An antibody Fv against a Bacteroidales DUF4248 protein

The target is a DUF4248 domain-containing protein from Bacteroidales, and the sequence used here may be just one domain of it.

Target sequence: MKQEDKAILYSFKQLSMRYSPDLQPDSASKQLMRWVMYHPDLKQKLENAGWHKGARRLTPLMVELIYDSLGEP

Starting Fv: VH: QVQLVQSGAEVKKPGSSVKVSCKASGGNFRRARYSWVRQAPGQGLEWMGGILPEEDEINYAQKFQGRVTITADESTSTAYMELSSLRSEDTAVYYCARGKFVSYNFKFWGQGTLVTVSS VL: DIVMTQSPDSLAVSLGERATINCKSSQSLFDSISNAYGLAWYQQKPGQPPKLLIYWASIRYSGVPDRFSGSGSGTDFTLTISSLQAEDVAVYYCQQTLEVPLTFGQGTKVEIK

Modelled complex:
């Protein structure tokens, strides 16, 4: 009932900065999006989980799919 | 890659305690879930408890509540499980297992630590 | 606690044939946030730790051969090995990942017939 309820959804931008800590936030987001879009299977796996390009929030399943495909940041 | 290396086998007497370590390398130690899973000889897998160091979140299975203590030392990237008041039925292989901060899907496992409790 | 029950306890299958392992939970494993089922499958060979095969009921972990597949919903889940290989001789466990305490099925031993 407080901000804890939103802690279950994760920020795409924050995840991007963990993968690319030396890039500015917008550049980090573009880099992670590039990896998602060019990975052989990851885009499809994310879309099957309800993701769409431009989504700012990620579910636990989506985060796990990204980590499984790209490795942990 | 992530690796989990556990402390060596132990032989214990009933009534004593054992503390097993699990040193993690690779990945971010704080942003992962570390669980302890045991397996008695010829038996299945039994979850004992786990810790998420980033949130200082600790959970224990009811069966072990009061006898098990799980801790993490971030400076050494090491998780610990201590089981007290040992009995012969505590003889088992004790595994540490690591999942992501978001889940309990255990992708990485230690090699296991045999704890034998005998008089 | 969510009770996980596997069937059969043991299974003998000829090389190249299909092996099917069932897992039933005492309550639904649906996670409304991820809109998916919190169910994992593990393989364990003698003297080795368990190895993750499937997570979220149907997603194959990286590096797992595509002959392994998971399916099911609600309380009923299945692990299928489409063409059994010699290296697939192991004990297989399902695990619910929905809530603490985490619980495993009792295991299914798969052998060559």
């Amino acid at each position: 009932m407080k901000q804890e309820d939103k802690a279950i959804l994760y920020s795409f931008k924050q995840l991007s900065m963990r993968y690319s800590p030396d890039l500015q936030p917008d550049s980090a987001s573009k880099q992670l999006m590039r990896w998602v879009m060019y990975h052989p299977d990851l885009k499809q796996k994310l879309e099957n989980a309800g993701w769409h390009k431009g989504a700012r929030r990620l579910t636990p399943l989506m985060v796990e799919l990204i980590y499984d495909s790209l490795g942990e940041p | 890659q992530v690796q989990l290396v556990q402390s060596g086998a132990e032989v214990k007497k009933p009534g004593s305690s054992v503390k097993v370590s699990c040193k993690a390398s690779g990945g971010n130690f704080r942003r992962a879930r570390y669980s302890w899973v045991r397996q008695a000889p010829g038996q299945g897998l039994e979850w004992m408890g786990g810790i998420l160091p980033e949130e200082d979140e600790i959970n224990y299975a009811q069966k072990f509540q009061g006898r098990v203590t799980i801790t993490a030392d971030e400076s050494t990237s090491t998780a610990y499980m201590e089981l007290s008041s040992l009995r012969s039925e505590d003889t088992a292989v004790y595994y540490c297992a690591r999942g992501k901060f978001v889940s309990y899907n255990f992708k990485f496992w230690g090699q296991g630590t045999l704890v034998t409790v005998s008089s | 606690d969510i009770v996980m029950t596997q069937s059969p306890d043991s299974l003998a299958v000829s090389l190249g044939e299909r092996a099917t392992i069932n897992c039933k939970s005492s309550q639904s494993l649906f996670d409304s946030i991820s809109n998916a089922y919190g169910l994992a499958w593990y393989q364990q060979k003698p003297g080795q730790p368990p190895k993750l095969l499937i997570y979220w009921a149907s997603i194959r972990y990286s590096g797992v051969p595509d002959r392994f597949s998971g399916s099911g919903s609600g309380t009923d889940f299945t692990l299928t090995i489409s063409s059994l290989q010699a290296e697939d001789v192991a004990v297989y466990y399902c695990q619910q990942t929905l809530e603490v305490p985490l619980t495993f099925g009792q295991g299914t031993k798969v052998e060559i017939k």

The site centres on a helix near the target's C-terminus. Pro60, Leu61, Leu65 and Tyr67 offer nonpolar surface beside the acidic Glu64 and Asp68, with Glu72 in the loop beyond and the N-terminal segment nearby. Binder residues are marked HC (heavy chain) or LC (light chain) and numbered sequentially along each chain; unmarked residues are the target's. Every structure here is predicted, and every outcome comes from comparing computed interfaces, with nothing measured. Each candidate is built on the current lead, initially the starting Fv.

1. The first candidate has alanine in place of HC Phe101, threonine in place of HC Val102 and leucine in place of LC Tyr55. In CDR-H3, the phenylalanine rests against Tyr10, Val63 and Tyr67, and the valine against Tyr10, Pro60 and Val63. The framework tyrosine lies on Glu64 and Asp68 and hydrogen-bonds to the latter. This candidate comes out far behind in the prediction, with no dependable binding pose. Nonpolar surface and a hydrogen-bond donor disappear together, so the loss cannot be assigned to one edit.

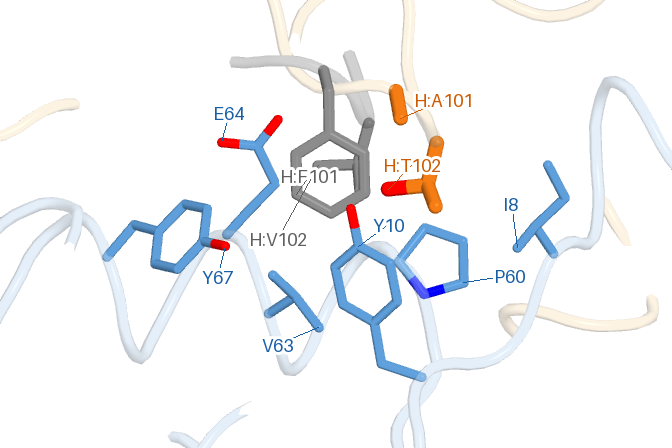
Threonine in place of HC Val102 and alanine in place of HC Phe101 near Tyr10, Pro60, Val63 and Tyr67, with old side chains gray, new ones orange and target residues blue. These views use one predicted model apiece and draw its polar contacts as dashes; some don't hold up in repeat predictions, and the text doesn't count them.

2. Next come tyrosine in place of HC Arg98, glutamate in place of HC Asn105 and valine in place of LC Tyr55. The arginine forms a salt bridge with Glu72, the asparagine touches and hydrogen-bonds to Glu64, and the tyrosine again gives up its place on Glu64 and Asp68. The prediction puts this far behind, and the complex is too uncertain to read. Any of the edits could be responsible, since each removes a partner for a target carboxylate.

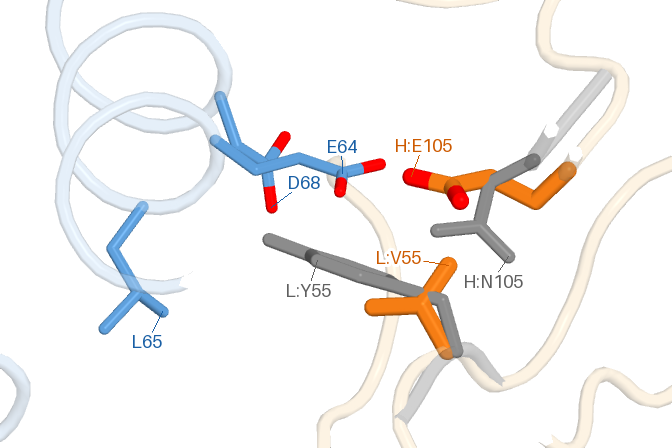
Valine in place of LC Tyr55 and glutamate in place of HC Asn105, overlaid on the earlier pose beside Glu64, Leu65 and Asp68.

3. Glutamate in place of LC Tyr55 now changes that neighbour of Glu64 and Asp68 by itself. It too comes out far behind, without a reliable pose. Charge repulsion is plausible, but uncharged leucine and valine also appeared in candidates that fell far behind. The simplest reading of all three is that this spot favors tyrosine's ring and its hydroxyl bond to Asp68.

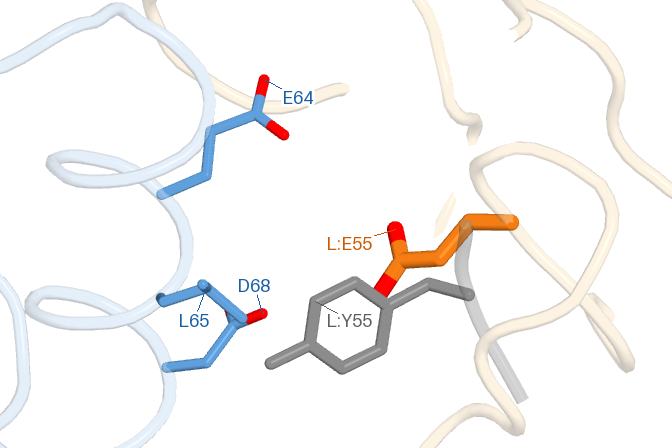
Glutamate in place of LC Tyr55, with Glu64, Leu65 and Asp68.

4. This candidate combines arginine in place of HC Lys100, threonine in place of LC Ser34 and aspartate in place of LC Arg60. The lysine lies along Glu64 and Tyr67, pairing with Glu64's charge. The serine touches Leu61 and hydrogen-bonds to its backbone, while LC Arg60 only grazes Asp68. The result is behind in the prediction, and its pose is uncertain. Reversing a charge near Asp68 may hurt, though either conservative edit could also fit poorly.

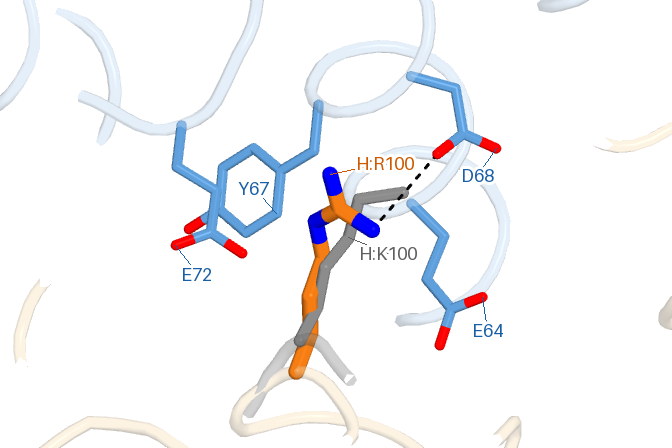
Arginine in place of HC Lys100, with Glu64, Tyr67, Asp68 and Glu72.

5. Tryptophan in place of HC Phe101 enlarges the ring that sits against Tyr10, Val63 and Tyr67. The candidate comes out about level, and the current lead stays. The indole still leans on Tyr10, but exchanges the other packing for a hydrogen bond to Tyr67. Either the trade is even or this side chain matters little.

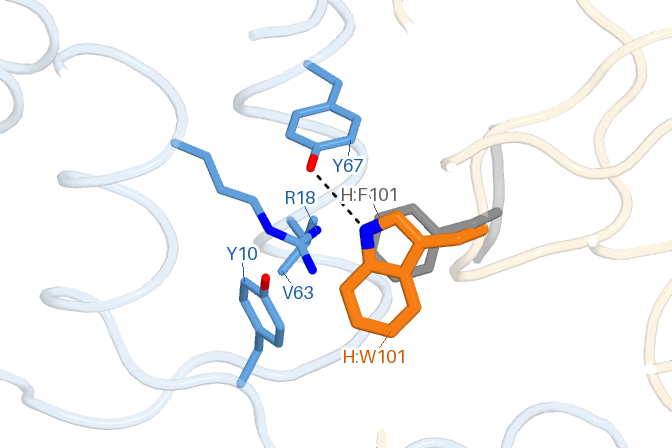
Tryptophan in place of HC Phe101, with Tyr10, Arg18, Val63 and Tyr67.

6. Lysine in place of HC Arg98 changes the salt-bridge partner of Glu72. The prediction has the two designs roughly tied, so arginine is kept. Lysine preserves the bridge, HC Lys100 also reaches Glu72, and HC Val102 picks up Glu64. Either positive side chain seems to serve at HC 98.

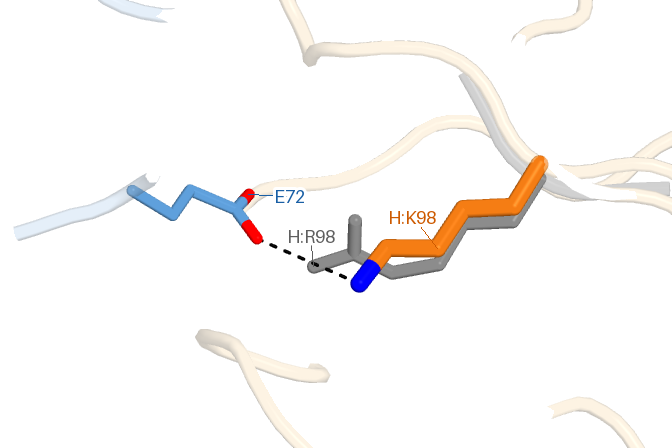
Lysine in place of HC Arg98, with Glu72.

7. Here the edits are phenylalanine in place of HC Tyr104, serine in place of LC Asp31 and leucine in place of LC Val100. None of the old residues touches the target consistently. The candidate finishes about even and is not carried forward. It does engage the target's N-terminus: the phenylalanine meets Gln3, the serine hydrogen-bonds to Glu4, and the backbones of LC Leu100 and LC Leu98 bond to those of Met1 and Gln3, respectively. Chain ends are often mobile, which may be why these additions bring no clear benefit.

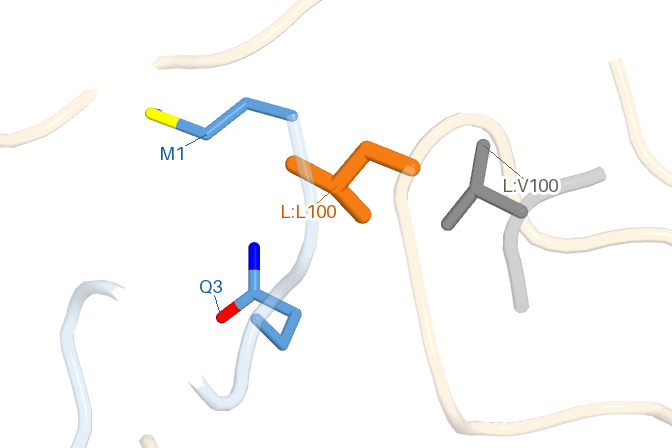
Leucine in place of LC Val100, with Met1 and Gln3.

8. Asparagine in place of HC Ser103 is joined by tyrosine in place of both LC Arg60 and LC Ser62. HC Ser103 hydrogen-bonds to Glu64, LC Arg60 brushes Asp68, and LC Ser62 bonds to Asp68's side chain and backbone. This lands far behind in the prediction, with no trustworthy pose. Larger residues may not fit where serines make close hydrogen bonds, but the edits cannot be separated.

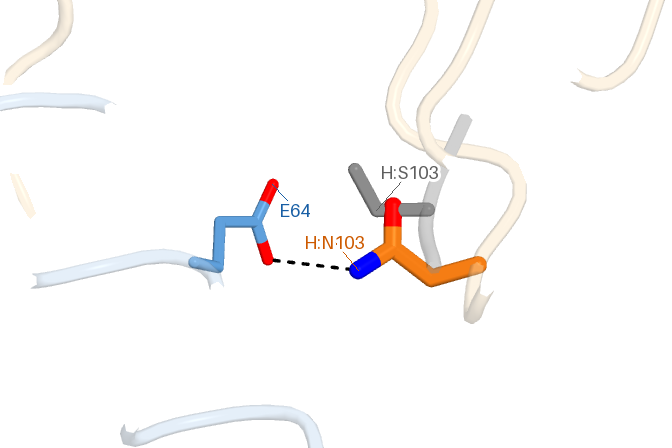
Asparagine in place of HC Ser103, with Glu64.

9. Methionine in place of LC Trp56 replaces a CDR-L2 ring that lies on Leu61 and hydrogen-bonds to Glu64. On this edit alone the candidate falls far behind, and no convincing complex emerges. Methionine is hydrophobic but has neither a broad flat face nor an indole NH. Tryptophan probably suits this spot because it serves a leucine and a neighbouring carboxylate at once.

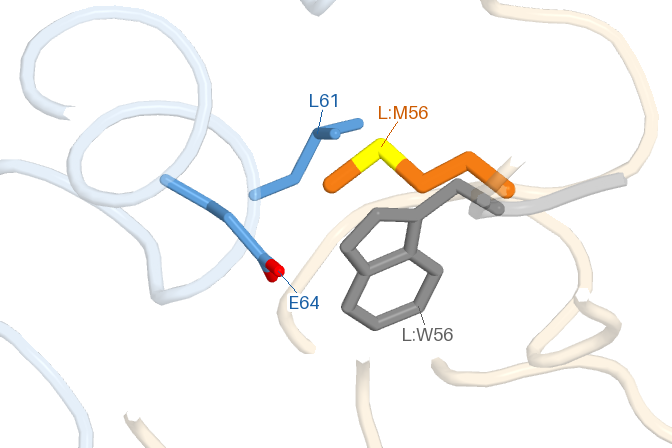
Methionine in place of LC Trp56, overlaid on the earlier pose beside Leu61 and Glu64.

10. Phenylalanine in place of HC Tyr104 returns, now with threonine in place of LC Ile33 and serine in place of LC Tyr61. HC Tyr104 has no lasting contact, the isoleucine sits on Pro60, and LC Tyr61 rests against Asp68. The candidate comes out ahead in the prediction and becomes the current lead, with all three edits. Threonine keeps the Pro60 contact, serine only skims Asp68, phenylalanine makes no consistent contact, and HC Val102 gains Glu64. These small shifts do not explain the improvement, and no single edit can claim it.

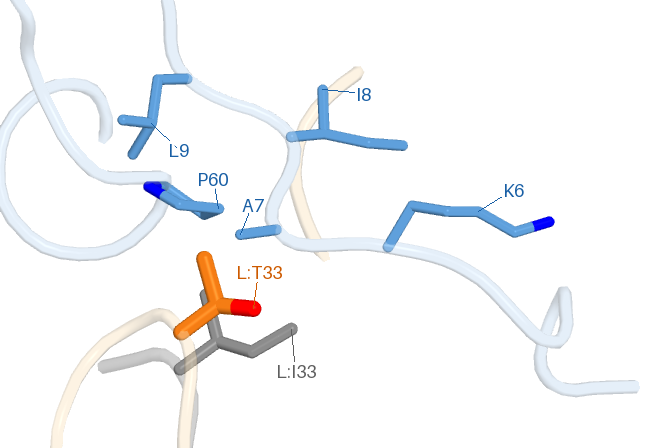
Threonine in place of LC Ile33, with Pro60 and the stretch from Lys6 to Leu9.

11. Tyrosine in place of HC Lys100 replaces a side chain that, in the current lead, runs along Glu64, Tyr67 and Asp68 and forms a salt bridge with Glu64. The prediction places it far ahead, making this the current lead. The ring covers the same residues plus Glu72, and the tyrosine hydrogen-bonds to Asp68. The backbone of HC Phe101 now bonds to Glu72, while HC Val102 leaves Tyr10 and Pro60, and HC Arg31 stops packing against Arg18. A rigid ring with a donor probably fits this surface better than a flexible cation does. An exposed salt bridge can be worth little, and Glu64 has other partners.

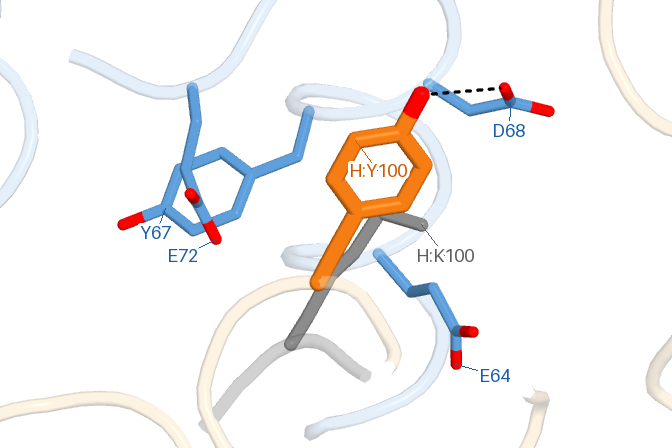
Tyrosine in place of HC Lys100, with Glu64, Tyr67, Asp68 and Glu72.

12. Aspartate in place of LC Ser34 alters the CDR-L1 residue that touches Leu61 and hydrogen-bonds to its backbone. This one comes out behind. Aspartate still touches Leu61, but the hydrogen bond is gone and its charge sits close to Glu4. A carboxylate probably suits this acidic neighbourhood less well than a neutral hydroxyl.

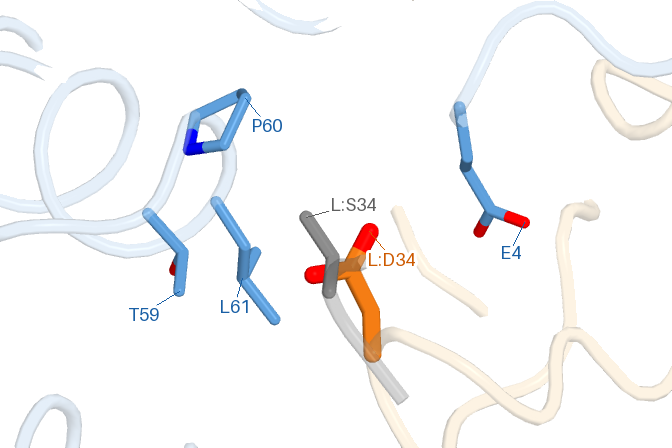
Aspartate in place of LC Ser34, with Glu4, Thr59, Pro60 and Leu61.

13. The next candidate has glutamine in place of HC Arg31, glutamate in place of LC Trp56 and arginine in place of LC Ser62. HC Arg31 lies near the like-charged Arg18, the tryptophan spans Leu61 and Glu64, and the serine hydrogen-bonds to Asp68. It ends far behind in the prediction, its pose unresolved. Given the methionine result, losing the tryptophan could be enough, especially with an acid introduced beside Glu64. The other edits cannot be judged individually.

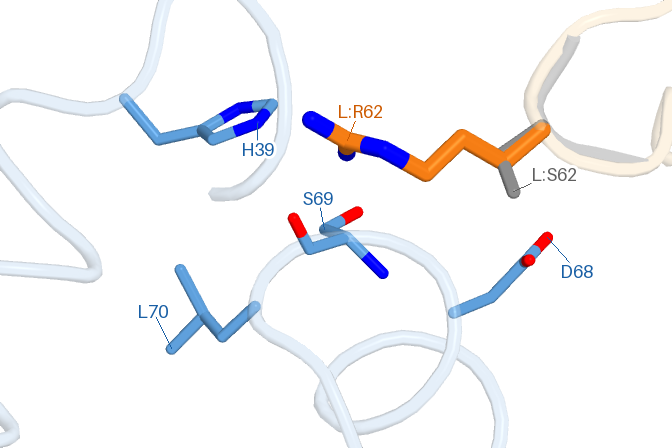
Arginine in place of LC Ser62, overlaid on the earlier pose with His39, Asp68, Ser69 and Leu70.

14. Glycine in place of HC Phe101 removes a ring lying against Tyr10 and Tyr67, at a residue whose backbone bonds to Glu72. The candidate comes out ahead and takes over as the current lead. The backbone bond survives, HC Glu57 meets Lys6, and HC Arg31 packs against Arg18 again, though LC Ser62 loses its bond to Asp68's backbone. Glycine may let the loop settle more comfortably around HC Tyr100. A dispensable ring also fits the level result with tryptophan, and suggests that alanine was not necessarily the first candidate's problem.

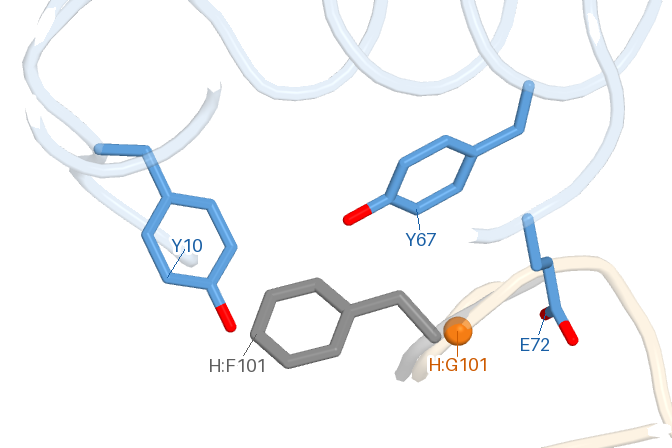
Glycine in place of HC Phe101, with Tyr10, Tyr67 and Glu72.

15. Threonine in place of HC Ser103 comes with aspartate in place of LC Ser34 and leucine in place of LC Val100. The serines hydrogen-bond to Glu64 and the Leu61 backbone, respectively, and the valine now touches Met1. In the prediction the combination falls behind. Threonine keeps the Glu64 bond, and this time aspartate bonds to Leu61's backbone and touches Pro60. Leucine loses Met1, however, and the LC Thr33 contact with Pro60 and HC Glu57 contact with Lys6 disappear. Aspartate is a suspect, having cost ground alone, but a missing hydrogen bond cannot be its whole problem.

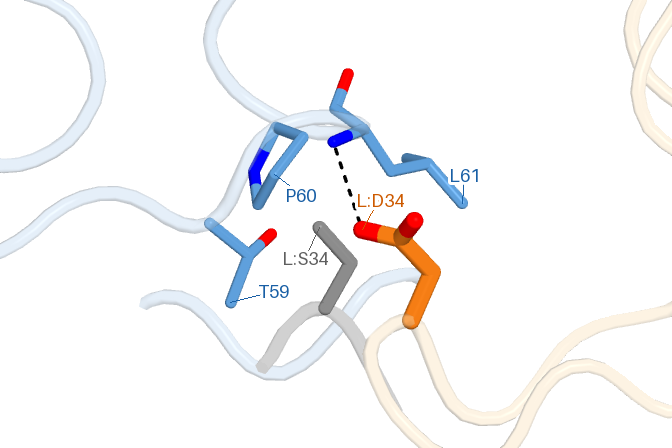
Aspartate in place of LC Ser34, with Thr59, Pro60 and Leu61.

16. Asparagine in place of LC Ser61 enlarges a residue that only skims Asp68. It comes out behind the current lead. Asparagine makes similarly faint contact, and packing against Glu64 shifts from HC Asn105 to HC Ser103. The contacts offer no clear reason for the drop.

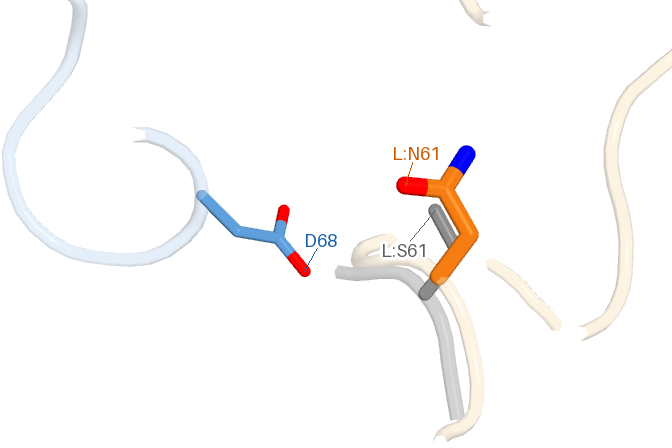
Asparagine in place of LC Ser61, with Asp68.

The best design is candidate 14, which comes out far ahead of the starting Fv and has a confidently predicted interface. It carries the edits HC Tyr100, Gly101 and Phe104, and LC Thr33 and Ser61.

Final Fv: VH: QVQLVQSGAEVKKPGSSVKVSCKASGGNFRRARYSWVRQAPGQGLEWMGGILPEEDEINYAQKFQGRVTITADESTSTAYMELSSLRSEDTAVYYCARGYGVSFNFKFWGQGTLVTVSS VL: DIVMTQSPDSLAVSLGERATINCKSSQSLFDSTSNAYGLAWYQQKPGQPPKLLIYWASIRSSGVPDRFSGSGSGTDFTLTISSLQAEDVAVYYCQQTLEVPLTFGQGTKVEIK

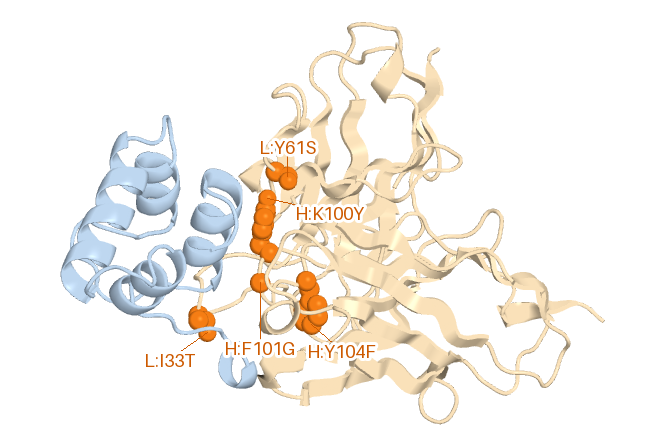
The whole final complex, with the target pale blue, the binder pale orange and side chains that differ from the start as orange spheres.

For this target, the predictions favor aromatic side chains that lie against the acidic helix and donate hydrogen bonds to it: tyrosines at HC 100 and LC 55 for Asp68, and tryptophan at LC 56 for Leu61 and Glu64. Small neutral donors surround them, with HC Ser103 and HC Asn105 at Glu64, LC Ser62 at Asp68 and LC Ser34 at the Leu61 backbone, although only the last was edited alone. Glu72 accepts either arginine or lysine at HC 98 and a backbone bond from HC 101, where glycine is favored alongside HC Tyr100. At LC 61, serine does better than asparagine.

The predictions argue against giving up the rings at LC 55 and 56, or placing acids at LC 34 or 55. They also caution against assuming that an acidic site needs a cation at every position, or that extra contacts with the target's N-terminus will improve predicted binding.